# Side-chain replacements in a minibinder against a putative lumazine-binding protein

The binder covers a surface of a putative lumazine-binding protein from Moraxellaceae where strands, a helix and neighbouring loops meet. Aromatic and aliphatic side chains lie there among acidic, basic and neutral polar ones. All structures and binding outcomes described here come from computational prediction, not measurement.

Target sequence: MSELAAIEAVIHAYFQGLHQGNPDLVQKAFLPEAEIFGYYEGELVTITLREYLNILKRQSPPVLLGEEFDMLISGIDQIGRIASVRTRYLFQALRYTEYLALLNIDGDWKIVNKTFHHDPD

Starting minibinder, 69 residues: RTIREKLRAKLIFIARQIPNPGDPEDNRIERLIRSPDVDDFEEGADLFIDRYPEVFDGDEDVEAFRRSR

The predicted pose of the binder on its target:
């Protein structure tokens, strides 16, 4: 499997975790130390992976709300053991754009940082 | 950012992630946390944290908020 294909597999598992409300899929895609930063309704949000997983365990996921799966990778830039991925997806009636930073750690690609915003901002 | 400002942004984000449409207590909490009045925000934050304790377990912003009072 190419490095790009391996990265895509990690991101698609992450998408399934978001859409299905499966925190284990999201957790497996991330390094435990990963941090999440973004803008929500114009305000800076900073959370840890632990906090993010606690939210996911409690929320009503897109699949239970009848929302269509609409999540795509819009770009991948990989050099050696680092990568940057741009995503775009529908989640709970908002359109998100994210940049994900990944590292290859012992042969496994892991998300170490997520930045996000949604439209309309 | 102040502890209150950081927590407010997080609580608004979480309130939109855990929907319970039409529940009067959830609606009241969201109204309080969105209020510009400091007393309203602090009441709303306390109510929200107590209502969803598992979401906030180990949350450093919650711990800092509680220590500041």
């Amino acid at each position: 499997m190419s490095e790009l294909a391996a990265i895509e597999a990690v991101i698609h598992a992450y998408f399934q975790g978001l859409h299905q409300g499966n925190p284990d899929l999201v957790q497996k895609a991330f390094l435990p130390e990963a941090e999440i930063f973004g803008y929500y309704e114009g305000e800076l949000v900073t959370i840890t992976l632990r906090e993010y997983l606690n939210i996911l365990k409690r929320q009503s996921p897109p699949v239970l709300l009848g929302e269509e799966f609409d999540m795509l990778i819009s770009g991948i830039d990989q050099i050696g053991r680092i990568a940057s991925v741009r995503t775009r997806y529908l989640f709970q009636a908002l359109r998100y754009t994210e940049y994900l930073a990944l590292l290859n750690i012992d042969g496994d690609w892991k998300i170490v940082n997520k930045t996000f915003h949604h439209d309309p901002d | 950012r102040t502890i209150r400002e950081k927590l407010r942004a997080k609580l608004i984000f979480i309130a939109r992630q855990i929907p319970n449409p039409g529940d009067p207590e959830d609606n009241r909490i969201e109204r309080l946390i969105r209020s510009p009045d400091v007393d309203d925000f602090e009441e709303g934050a306390d109510l929200f944290i107590d209502r969803y304790p598992e979401v906030f377990d180990g949350d450093e912003d919650v711990e800092a908020f509680r220590r500041s009072r």

Each design is made from the best design so far, and replacements carry forward only where stated.

## R1->F

Binder R1, in the N-terminal loop, rests on target L44 and hydrogen-bonds to its backbone. R1->F makes predicted binding much weaker. The variant cannot be placed reliably on the target, so no contacts explain the drop.

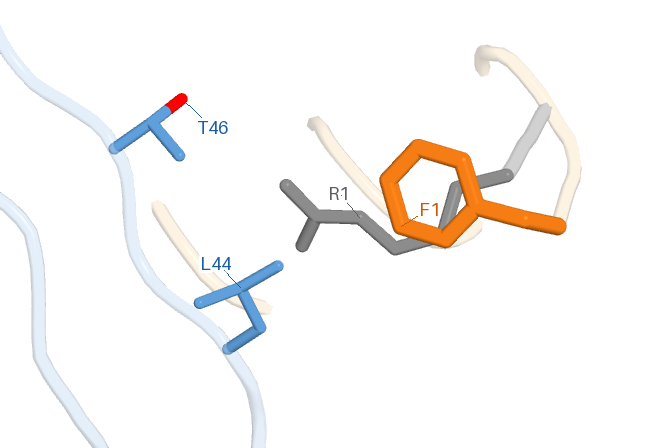
R1->F beside target L44 and T46, with the old side chain gray, the new one orange and target residues blue. Each close-up shows one of several predicted models, with close polar atoms joined by dashes; a bond that most other predictions lack is treated as absent in the text.

## R1->T and Q17->M

Binder R1 touches target L44, while binder Q17, in helix 1, lies against target I55 and hydrogen-bonds through its backbone to target Q92. Together, R1->T and Q17->M weaken the predicted interaction. No dependable binding mode emerges, and the two effects cannot be separated.

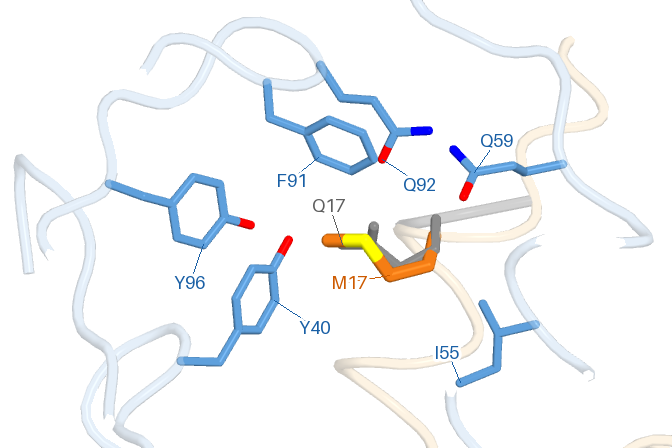
Q17->M near target I55, F91 and Q92.

## E54->H and D57->W

Binder loop residues E54 and D57 both graze target N54, and D57 also brushes target R50. The form with E54->H and D57->W is predicted to perform far worse than the best design so far. Its placement is uncertain, but removing two acids near target R50 and R58 may cost electrostatic attraction.

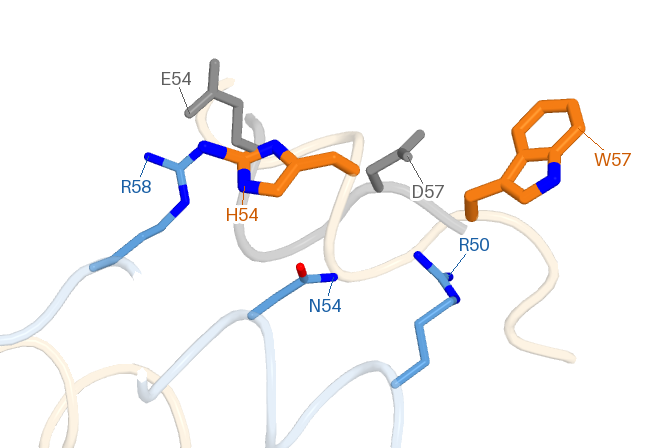
E54->H and D57->W with target R50, N54 and R58.

## Q17->H

Binder Q17 contacts target I55 and Q92. The Q17->H variant is modelled to engage the target less strongly than the best design so far. Histidine reaches target Y40, I55 and F91, but the backbone hydrogen bond to target Q92 disappears. The ring may fit only by displacing the binder's backbone.

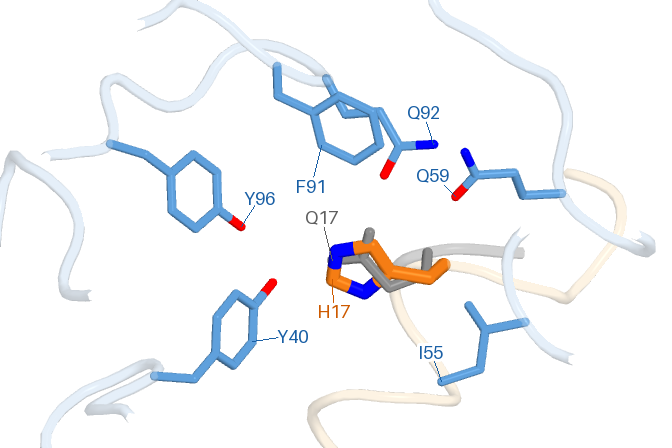
Q17->H among target Y40, I55, F91 and Q92.

## P19->A

Binder P19, in the loop after helix 1, sits against target S60. With P19->A in place, predicted binding rises, and the replacement is kept. Alanine makes no lasting target contact, so the benefit is probably indirect: without the proline ring, the end of the helix may settle more favorably.

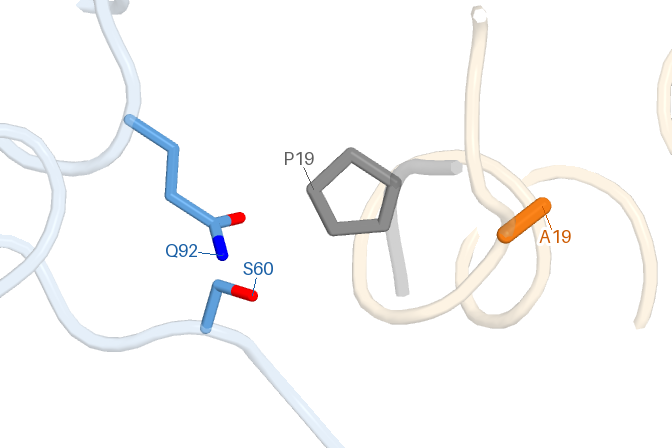
P19->A near target S60 and Q92.

## Q17->K

Binder Q17 now hydrogen-bonds to target Q59, alongside its contacts with target I55 and Q92. With Q17->K, the binder is expected to bind less tightly. Lysine retains target I55 and bonds to target Y96, but loses both earlier hydrogen bonds. A charge may also be costly in this partly nonpolar site.

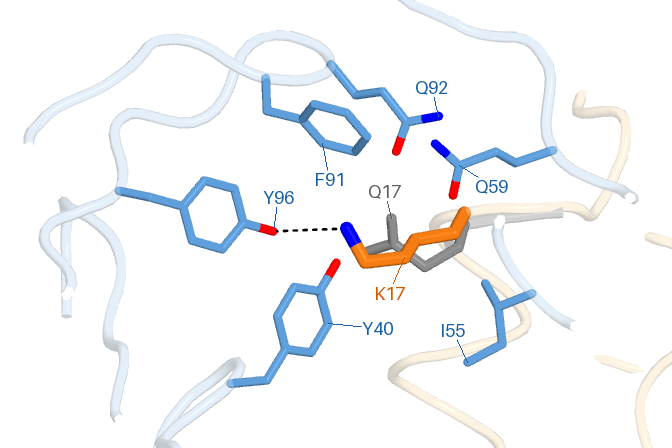
Q17->K with target I55, Q59, Q92 and Y96.

## F13->L

Binder F13, in helix 1, covers a hydrophobic patch formed by target Y40, V45, I55 and F116. F13->L makes predicted binding about the same and is not kept. Leucine holds all but target I55, while binder Q17 trades its bond to target Q59 for packing against target Q92. A smaller hydrophobic side chain apparently suffices.

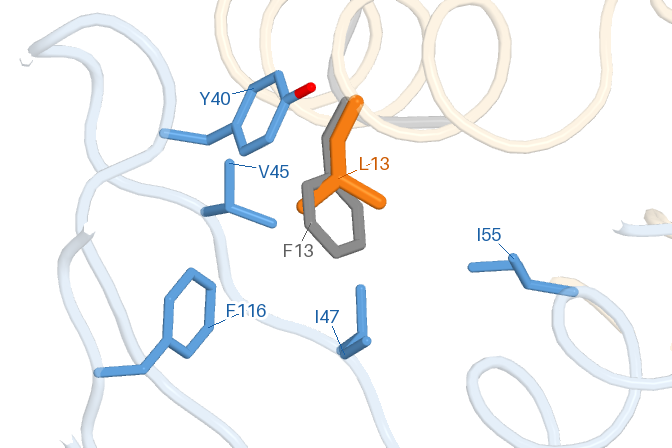
F13->L against target Y40, V45, I55 and F116.

## R1->P, K6->L, I18->R and R34->L

Binder R1 contacts target L44. In binder helix 1, K6 grazes target T46 and I18 rests on target R58 and Q59; in helix 2, R34 forms a salt bridge with target E41. The combined effect of R1->P, K6->L, I18->R and R34->L is a greatly weakened predicted interaction.

The binder shifts. Its L6 meets target L44, which P1 only skims, and its K10 and I14 gain contacts around target E51. However, the salt bridges to target E41 and R58 vanish, packing on target Y40 and F116 diminishes, and binder R18 lies against like-charged target R58. Repulsion and lost charge pairs are plausible causes, though no replacement is isolated.

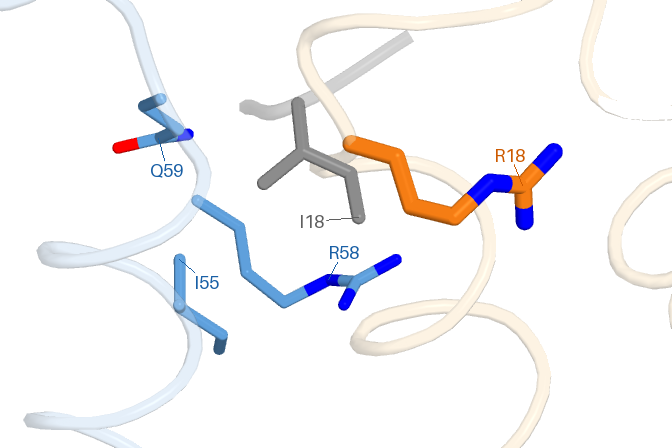
I18->R beside target I55, R58 and Q59.

## F13->Y and D59->N

Binder F13 occupies the hydrophobic patch, and binder loop residue D59 lies near another acid, target E51. The form with F13->Y and D59->N is predicted to perform better than the best design so far, and both are kept.

Tyrosine adds target I47 to the existing packing, asparagine hydrogen-bonds to target E51, and binder K10 gains a bond to the backbone of target T46. Binder Q17 loses its bond to target Q59. Broader packing, relief of repulsion or both could account for the gain.

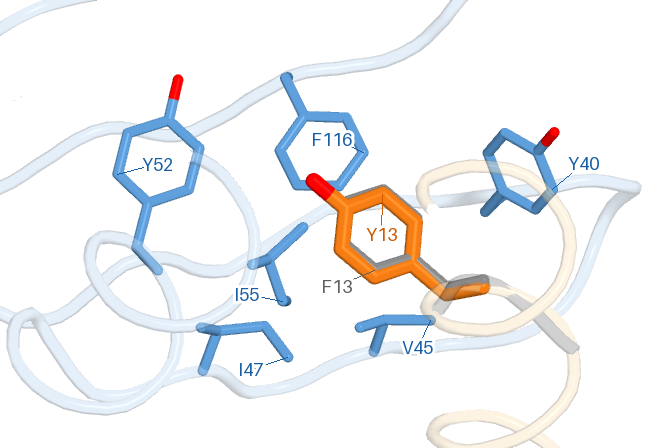
F13->Y with target Y40, V45, I47, I55 and F116.

## I18->L

Binder I18 leans on target I55, R58 and Q59. The I18->L variant is modelled to engage the target about as strongly as the best design so far and is not kept. Leucine gives up target I55 but forms a backbone-to-backbone hydrogen bond with target S60, while the backbone of binder Q17 bonds to target Q59. These changes may cancel.

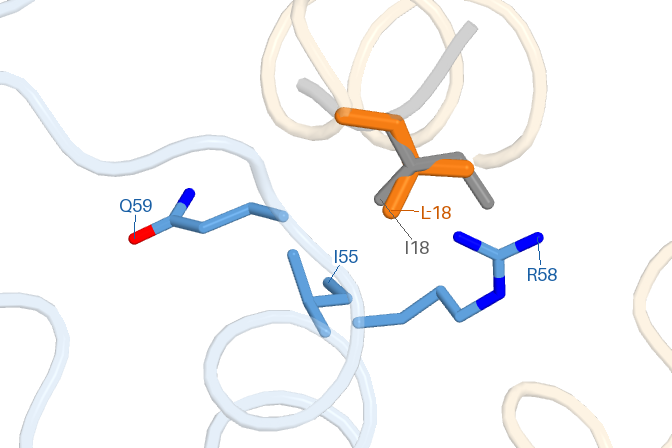
I18->L near target I55, R58 and Q59.

## R1->A

Binder R1 still touches and hydrogen-bonds to target L44. With R1->A in place, predicted binding stays roughly level, and arginine is retained. Alanine has no persistent target contact, so the arginine's contacts appear dispensable. The earlier drop with phenylalanine therefore probably reflects the ring introduced more than the arginine removed.

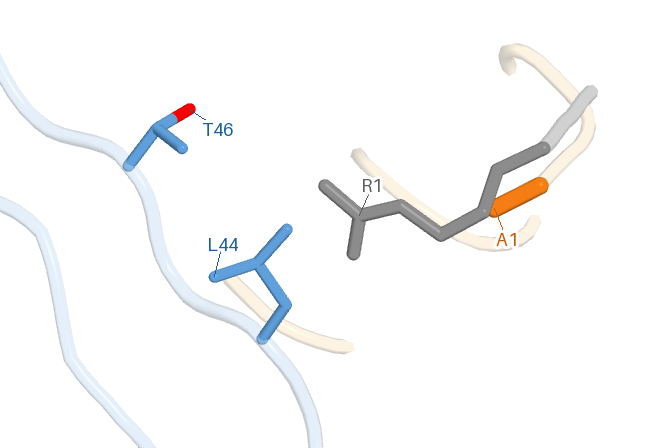
R1->A beside target L44 and T46.

## K10->L

Binder K10, in helix 1, forms a salt bridge with target E51, lies along target I47 and bonds to the backbone of target T46. With K10->L, the binder is expected to bind less tightly. Leucine only skims target V45, T46 and I47, and binder V55 loses target R58. The site seems to suit lysine's combination of a long nonpolar stem and a charged tip.

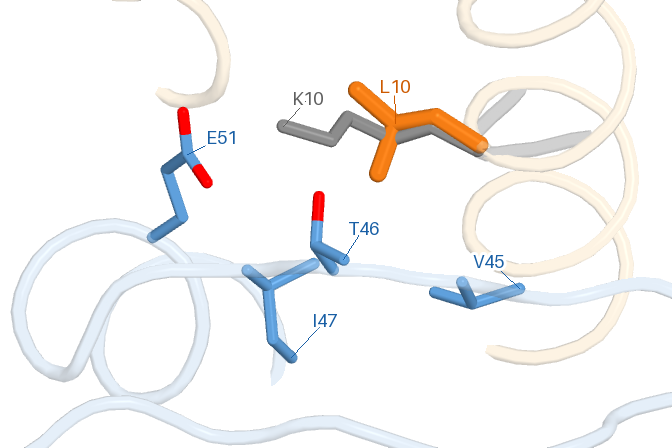
K10->L with target V45, T46, I47 and E51.

## E54->Q and V55->I

Binder E54 now pairs with target R58 and bonds through its backbone to target N54, while its loop neighbour V55 rests on the same arginine. E54->Q with V55->I makes predicted binding weaker. Both new residues touch target R58, but that salt bridge is lost, as is the one between binder D57 and target R50. Lost charge pairing is a likely cause, although the larger isoleucine may contribute.

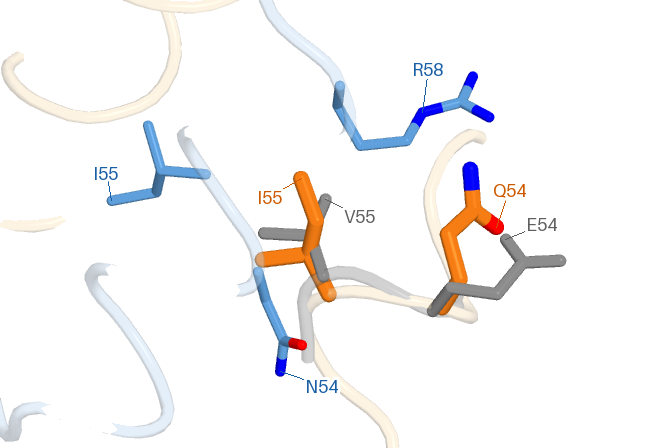
V55->I and E54->Q near target N54, I55 and R58.

## K10->E, I18->E, E54->R and D57->S

Binder K10, E54 and D57 form salt bridges with target E51, R58 and R50 respectively, and binder I18 contacts target I55, R58 and Q59. Taken together, K10->E, I18->E, E54->R and D57->S sharply weaken the predicted interaction. No reliable complex emerges. The reversals at binder positions 10 and 54 would bring like charges together, which may explain part of the loss.

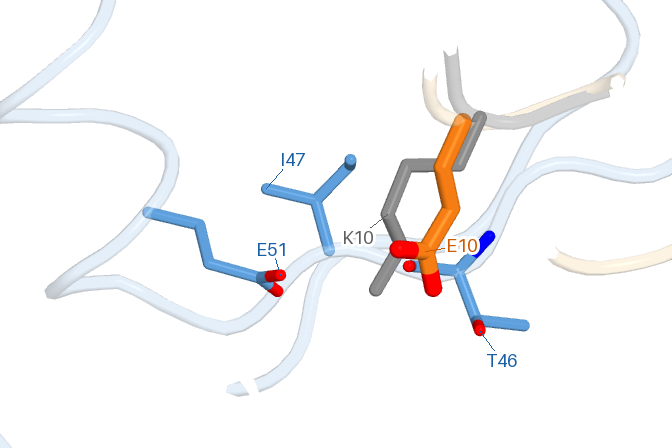
K10->E, laid onto the earlier design's pose, with target T46, I47 and E51.

## Q17->I

Binder Q17 lies against target I55, with its backbone bonded to target Q92. The Q17->I form is predicted to perform better than the best design so far and is carried forward.

Isoleucine preserves both contacts and adds target F91. Binder I12 gains target Y40 and binder R16 gains target Q92 and L94, although binder Y13 loses target I55 and binder I18 loses target Q59. Unlike histidine or lysine, this compact nonpolar side chain seems to fill the site without disturbing the backbone bond.

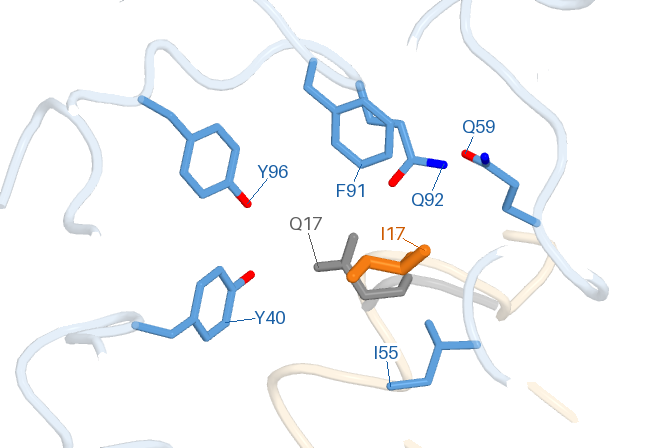
Q17->I among target I55, F91 and Q92.

## R16->E

Binder R16, in helix 1, rests on target Y40 and L94 and bonds to the backbone of target Q92. The R16->E variant is modelled to engage the target less strongly than the best design so far. Of those partners, glutamate retains only Y40, and it sits close to target E41. Lost contacts and repulsion between the acids probably both matter.

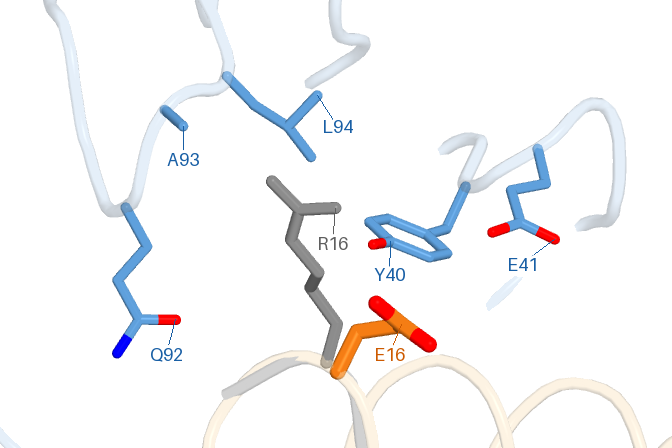
R16->E with target Y40, E41, Q92 and L94.

## I14->T, A19->L, D40->E and E54->D

Binder I14, in helix 1, touches target I55, and binder E54 pairs with target R58. Binder A19 and D40, the latter in helix 3, have no stable target contact. With I14->T, A19->L, D40->E and E54->D in place, predicted binding rises, and all four are kept. Their contacts are unchanged, and binder D57 loses a backbone bond to target R50, so the contacts do not explain the gain.

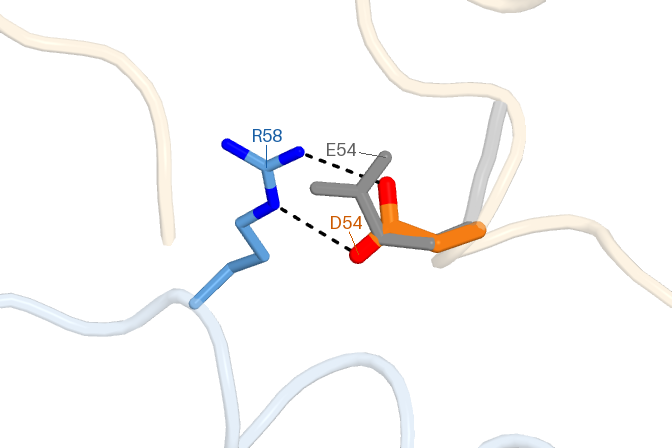
E54->D beside target R58.

## Y13->F and D54->Y

Binder Y13 now covers target Y40, V45, I47, I55 and F116, and binder D54 pairs with target R58. With Y13->F and D54->Y, the binder is expected to bind less tightly. Phenylalanine loses target I47 and I55, while the new tyrosine forfeits the salt bridge and only brushes target N54. Either loss could be responsible.

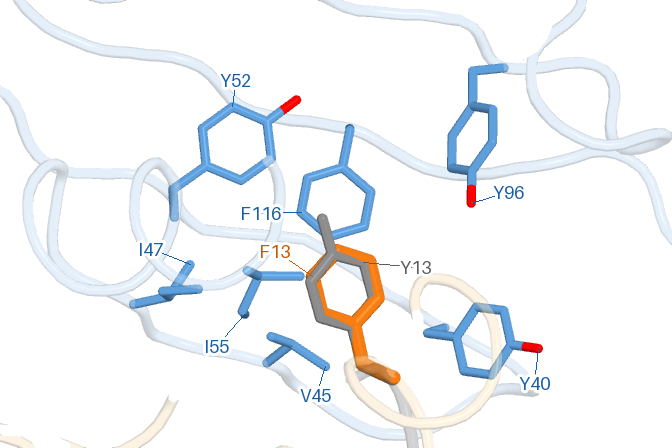
Y13->F against target Y40, V45, I47, I55 and F116.

## The best design overall

The best design carries F13->Y, I14->T, Q17->I, P19->L (by way of alanine), D40->E, E54->D and D59->N. It is predicted to bind far better than the starting minibinder, and its interface is modelled with confidence.

Final sequence: RTIREKLRAKLIYTARIILNPGDPEDNRIERLIRSPDVDEFEEGADLFIDRYPDVFDGNEDVEAFRRSR

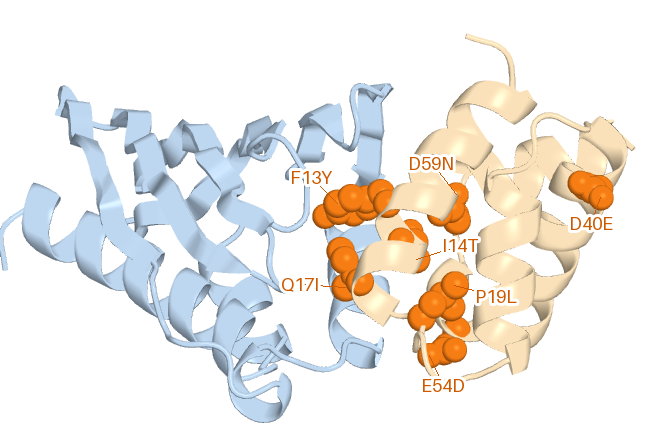
The whole final complex, with the target pale blue, the binder pale orange and side chains that differ from the start as orange spheres.

## What the predictions favor

The predictions favor a binder helix that lays nonpolar side chains across target Y40, V45, I47, I55, F91 and F116. Binder position 13 suits a sizeable hydrophobic residue: leucine matches phenylalanine, and tyrosine packs most broadly, though its benefit is not isolated. Position 17 favors isoleucine over glutamine, histidine or lysine. Position 18 accepts isoleucine or leucine, and position 19 does better without proline.

Around this core, the predictions favor complementary charges. Binder position 10 suits lysine facing target E51, and position 16 suits arginine reaching target Y40, Q92 and L94. Evidence from combined replacements also supports acids at binder positions 54 and 57 opposite target R58 and R50, arginine at 34 opposite target E41, and a neutral amide at 59 near target E51.

The changes to avoid are those that break these salt bridges or place like charges beside target E41, E51 or R58. Binder position 1 appears to need no target contact, but phenylalanine there is strongly disfavored.